# Designing a nanobody against a phage head-tail connector protein

An aspartate sits on a helix of the phage head-tail connector protein from Eggerthellaceae, a negative charge with a methionine one turn before it and an arginine one turn after. This protein is our target, and the binder is a 125-residue nanobody. Every structure and outcome here is computed, and none has been confirmed by experiment.

The target sequence, which may be one domain of the protein: MELLDECRIAVRVASRSLDPELEMLIADAKRDMERVGVRPELLGDDAMDAMAKSAVVCFVKSHFGLDASPDERAFFEQSYRSHVAALLNSDANSASGGGAA

The starting nanobody: QVQLVESGGGVVQTGDSLMLSCTVSGHTSSIKAMGWFRQTPRKQREFVAAISRTSGSTIYGNSVKGRFTVSRDNAKNMVYLRMNSLKPEDTAVYFCAVRLVLGLYLSEPSQYDYWGQGTQVTVSS

Numbering runs sequentially along each chain and follows no antibody scheme. The aspartate is target D28, which accepts hydrogen bonds from S52 and S55 in the binder's CDR2 loop. Nearby, binder T54, S57 and I59 lie along the same helix, from target R31 back to P20. CDR3 covers the adjoining surface, including target L18, E21, F59, H63, F64 and L66. Every swap is in the binder, and each mutant is built from and compared with the running best, initially the starting design.

1. What is S55→A + Q111→N likely to do to binding? It is predicted to diminish it greatly. Binder S55 rests against target A27 and D28 and hydrogen-bonds to D28, while binder Q111 touches target L66. The mutant cannot be placed reliably on the target. Alanine has no hydroxyl to offer the aspartate, which is a plausible cause, although the paired swaps leave the blame unsettled.

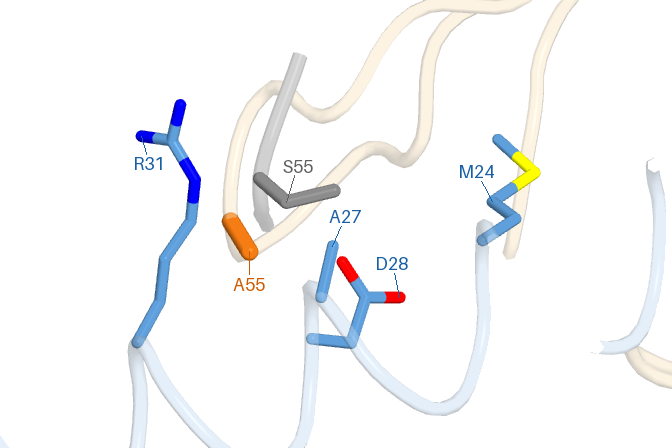
S55→A is shown with the old side chain in gray, the new one in orange, and target M24, A27, D28 and R31 in blue. Each close-up shows one of several predicted models, with close polar atoms joined by dashes; the text follows the consensus of the predictions, so the two can differ.

2. Does S55→G + L102→I leave binding unchanged? No, predicted binding falls sharply, and no dependable arrangement of the complex emerges. Glycine removes the serine hydroxyl that bonds to target D28. Isoleucine moves a branch closer to the backbone where binder L102 lies against target F59 and H63. Either change could spoil the fit.

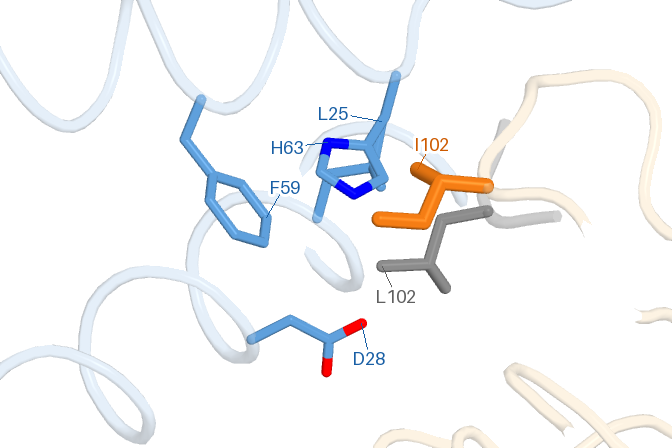
L102→I is laid onto the earlier design's pose, beside target L25, D28, F59 and H63.

3. Should S55→Y be considered a downgrade from the running best? Yes, it is predicted to be a severe one. With only one swap, the loss belongs to binder position 55. The mutant's placement is too uncertain to read contacts from, but a large ring probably cannot fit where serine nestles against target A27 and D28, and its hydroxyl would lie much farther out.

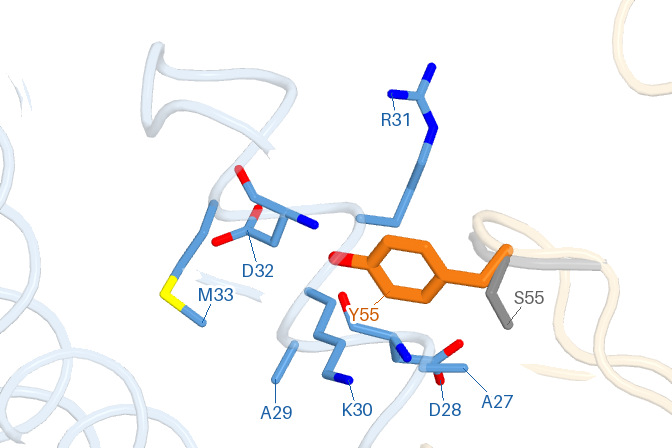
S55→Y is laid onto the earlier design's pose, along target residues A27 to M33.

4. If we swap in L106→N, does the binder hold the target any differently? Yes, it is predicted to hold on better. Asparagine keeps the backbone hydrogen bond to target E21, adds a side-chain bond to it, and gives up leucine's contact with target M24. Binder L104, Y105 and Q111 also lose touch with target L22, L18 and L66, respectively. A bulky, greasy side chain may simply be a poor neighbor for the glutamate here. This mutant becomes the running best.

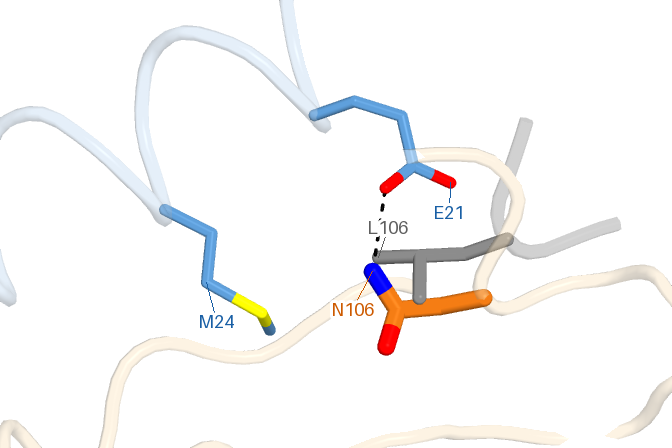
L106→N appears beside target E21 and M24.

5. Does T54→L damage binding to the target? It doesn't; predicted binding improves. Threonine touches only target R31, whereas leucine spreads across D28, R31, D32 and R35. Charged residues have hydrocarbon stems beneath their tips, and leucine probably gains by covering them. Binder L104 and Y105 also pick up contact with target L25 and L18, respectively. The swap joins N106 in the running best.

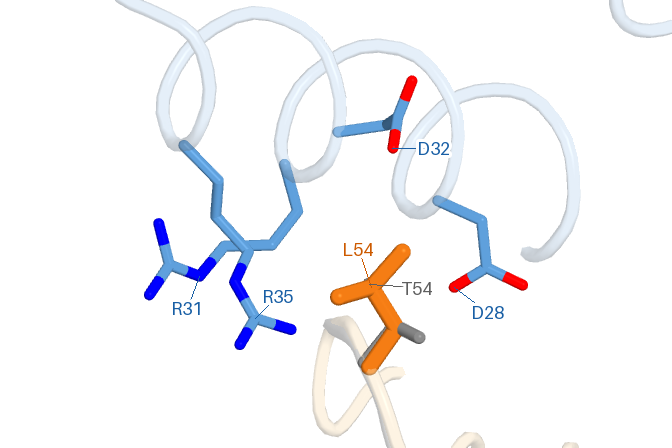
T54→L is drawn with target D28, R31, D32 and R35.

6. What does S107→Y do to binding? It leaves predicted binding about the same. Binder S107 only grazes target E21, while tyrosine reaches over to target L18. A ring against a leucine looks attractive, but the added contact brings no clear benefit, so the running best keeps serine.

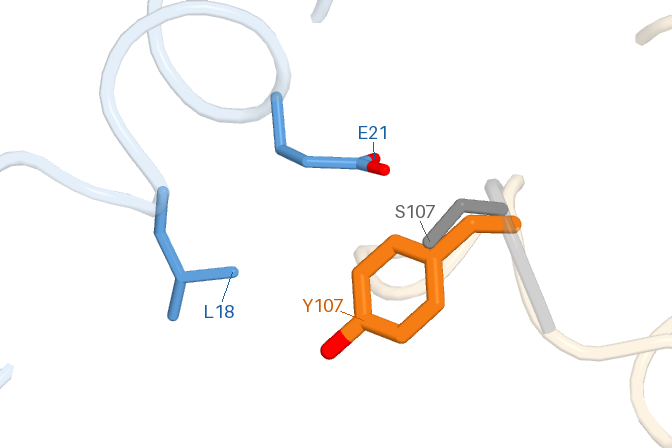
S107→Y is shown near target L18 and E21.

7. What is L54→F + G103→D likely to do to binding? It is expected to weaken it drastically, and the mutant finds no convincing position on the target. Phenylalanine puts a rigid ring where leucine fits among target D28, R31, D32 and R35. Aspartate adds bulk and negative charge where binder G103 skims target E21, L25 and H63. Crowding and repulsion from E21 are both reasonable guesses, which this pair cannot separate.

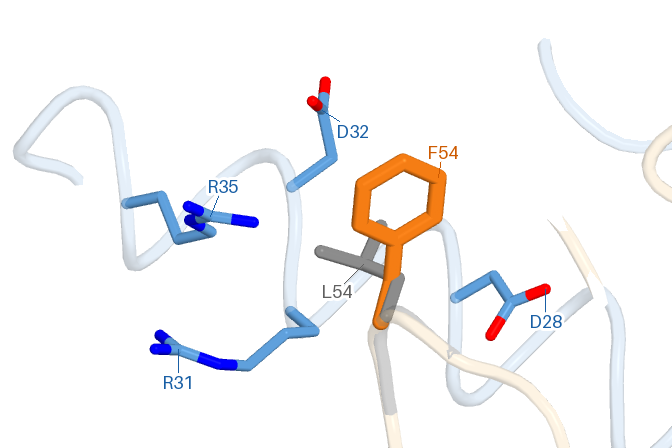
L54→F is laid onto the earlier design's pose, among target D28, R31, D32 and R35.

8. Does I59→T leave binding unchanged? No, computed binding drops steeply. Binder I59 covers target P20, E21 and M24, and with threonine the modelled complex becomes unreliable. Both side chains branch near the backbone, but threonine is shorter and polar. The proline and methionine seem to need a more substantial nonpolar partner.

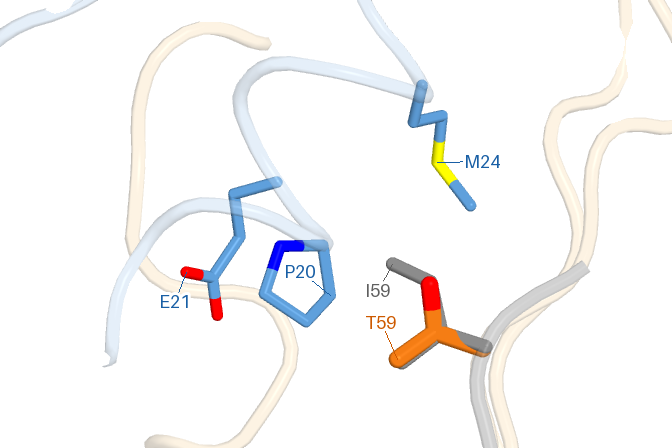
I59→T appears with target P20, E21 and M24.

9. Is L54→M + G103→L a downgrade from the running best? Yes, a large one in the prediction. Methionine keeps contact with target D28, R31 and D32 but misses R35. The new binder L103 leans on target H63, while binder L104 gains a backbone-to-backbone hydrogen bond with H63 and leaves target L25. The gains apparently fail to offset the lost packing or the loss of glycine's flexibility, though neither swap can be singled out.

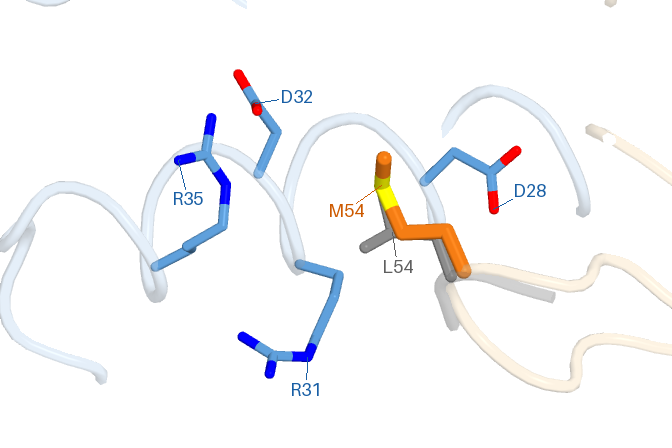
L54→M is drawn beside target D28, R31, D32 and R35.

10. If we swap in I51→V, does the binder's grip change? Not really; it is predicted to be much as before. Both side chains merely brush target M24, so trimming a carbon probably takes little from the interface. The running best retains I51.

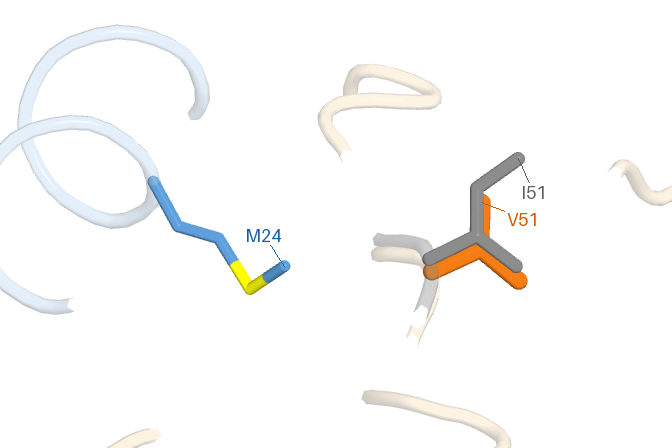
I51→V is shown with target M24.

11. Does S57→M + L102→T damage binding? It does; predicted binding suffers badly. Methionine extends serine's contact with target M24 to E23 and A27, while threonine keeps target H63 but loses F59. Binder L104 trades target E21 and L25 for L66, and binder Y105 loses its backbone hydrogen bond to E21. CDR3 appears to be unseated, and either swap could contribute.

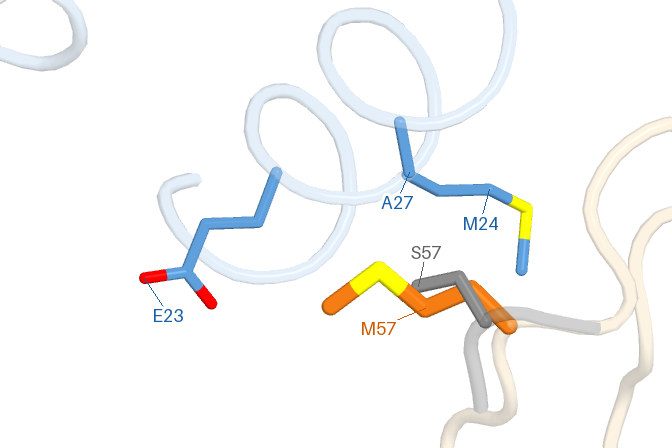
S57→M appears next to target E23, M24 and A27.

12. What does S57→V do to binding? It impairs predicted binding. Serine and valine both rest on target M24, so the contacts do not explain the loss. Valine's branched shape may fit less comfortably, and a nonpolar neighbor evidently does not guarantee that a greasier side chain will help.

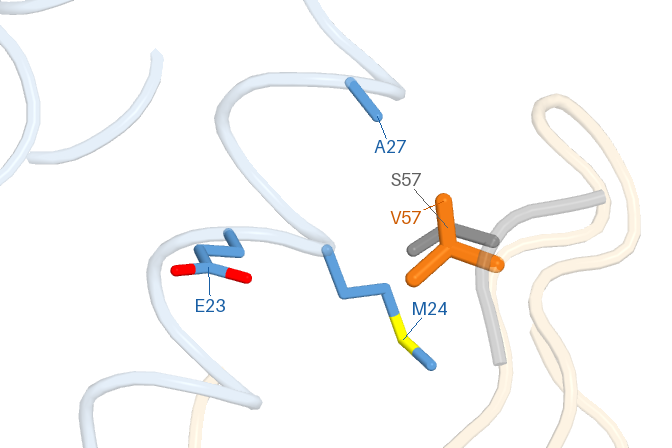
S57→V is drawn with target E23, M24 and A27.

13. What is N106→A likely to do to binding? Next to nothing, by the prediction. Alanine loses asparagine's hydrogen bonds to target E21, but binder R99 forms a salt bridge with that glutamate. Binder I59 also leaves E21, and binder L102 shifts from target F59 and H63 to M24 and L25. The rearrangement may compensate, or the earlier gain here may owe more to removing leucine than to adding a hydrogen bond. N106 stays.

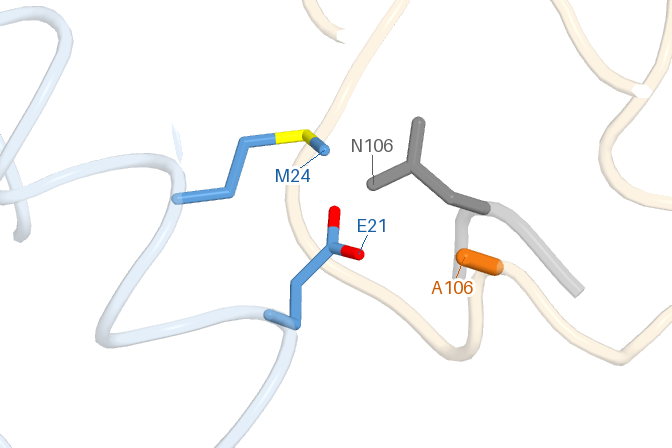
N106→A is shown beside target E21 and M24.

14. Does S55→G alone leave binding unchanged? No, predicted binding goes far down, and the binder has no trustworthy placement. Glycine is therefore damaging even without the L102→I that accompanies it in mutant 2. Losing the side-chain hydrogen bond to target D28 is a likely reason, perhaps compounded by a looser loop.

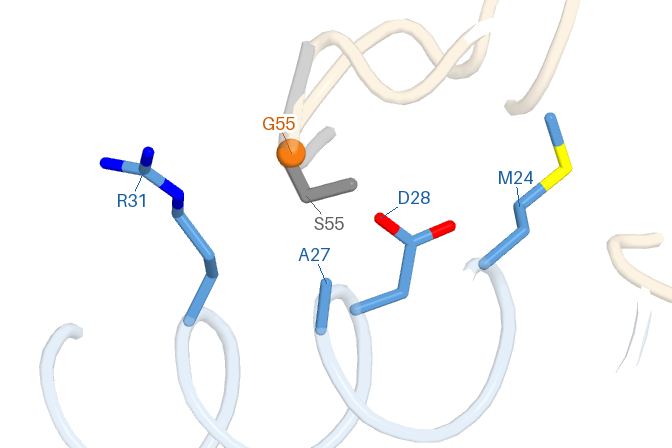
S55→G appears among target M24, A27, D28 and R31.

15. Should we count L104→R + Q111→R as a downgrade? No, it is a predicted upgrade. In the running best, binder L104 touches target E21, L22, L25 and F64. Arginine keeps E21 and F64 and exchanges the others for L18, while binder Y105 loses L18 and its backbone bond to E21. Binder position 111 has no consistent target contact before or after. Extra positive charge may suit this acidic site, but no new salt bridge appears and neither swap is tested alone. Both enter the running best.

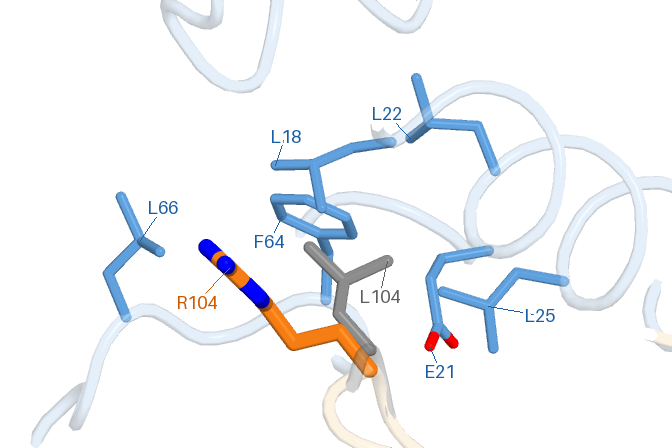
L104→R is drawn with target L18, E21, L22, L25, F64 and L66.

16. If we swap in S52→H, does the binder hold on any differently? Yes, it is predicted to lose much of its hold. Binder S52 sits against target M24 and hydrogen-bonds to D28, whereas the mutant cannot be positioned with any certainty. Histidine can also donate a hydrogen bond, but its ring is probably too large to do so in serine's space.

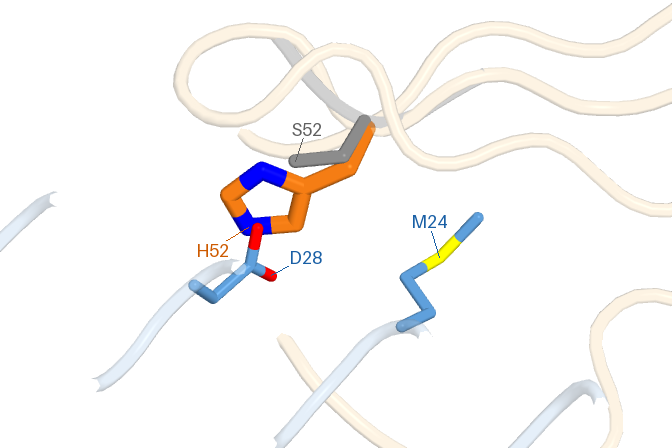
S52→H is laid onto the earlier design's pose, beside target M24 and D28.

17. Does S55→R + L102→I damage binding? It does; computed binding suffers heavily, leaving no credible complex to inspect. Arginine might seem a natural partner for target D28, but it is probably too long to reproduce serine's close hydrogen bond. That fits the other swaps at binder position 55, although isoleucine may also disturb the contact with target F59 and H63.

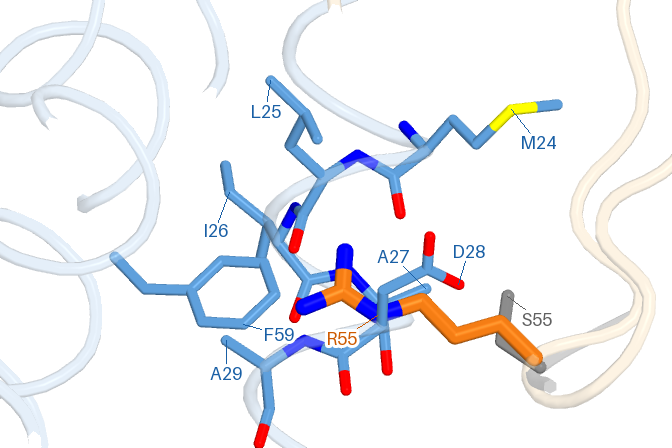
S55→R is laid onto the earlier design's pose, near target residues M24 to A29 and F59.

The overall best is mutant 15, which carries T54→L + L104→R + L106→N + Q111→R. It is predicted to bind far better than the starting design, and its interface is modelled with confidence.

The final nanobody: QVQLVESGGGVVQTGDSLMLSCTVSGHTSSIKAMGWFRQTPRKQREFVAAISRLSGSTIYGNSVKGRFTVSRDNAKNMVYLRMNSLKPEDTAVYFCAVRLVLGRYNSEPSRYDYWGQGTQVTVSS

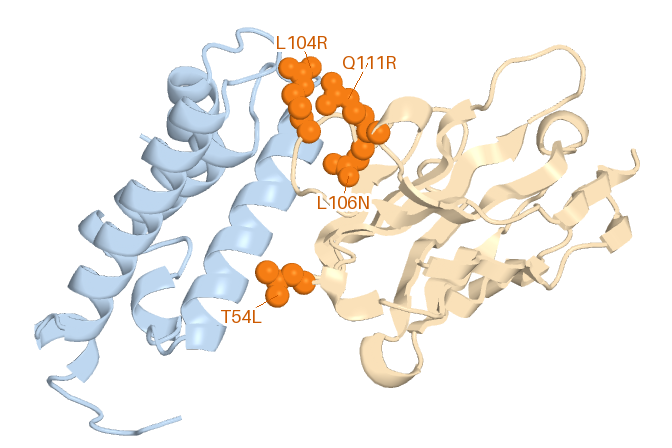
The whole final complex shows the target in pale blue, the binder in pale orange, and the side chains that differ from the start as orange spheres.

What does this target want from a binder? In CDR2, the predictions favor small hydrogen-bonding serines at positions 52 and 55, both directed at target D28. They favor nonpolar side chains to either side, with binder L54 across target D28, R31, D32 and R35, and binder I59 over target P20, E21 and M24. At binder position 57, serine remains the preferred neighbor for M24.

In CDR3, the favored design keeps G103, sets L102 against target F59 and H63, and lays R104 along target L18, E21 and F64. That arginine is supported only in combination with binder R111. At binder position 106, beside target E21, asparagine is preferred to leucine, and alanine does about as well as asparagine.

The predictions argue against removing the hydroxyl at binder position 55, adding bulk at 52 or 55, putting valine at 57, or making 59 smaller and polar. Replacing binder L102 or G103, or changing L54 to phenylalanine or methionine, also looks risky, though that evidence comes only from paired swaps.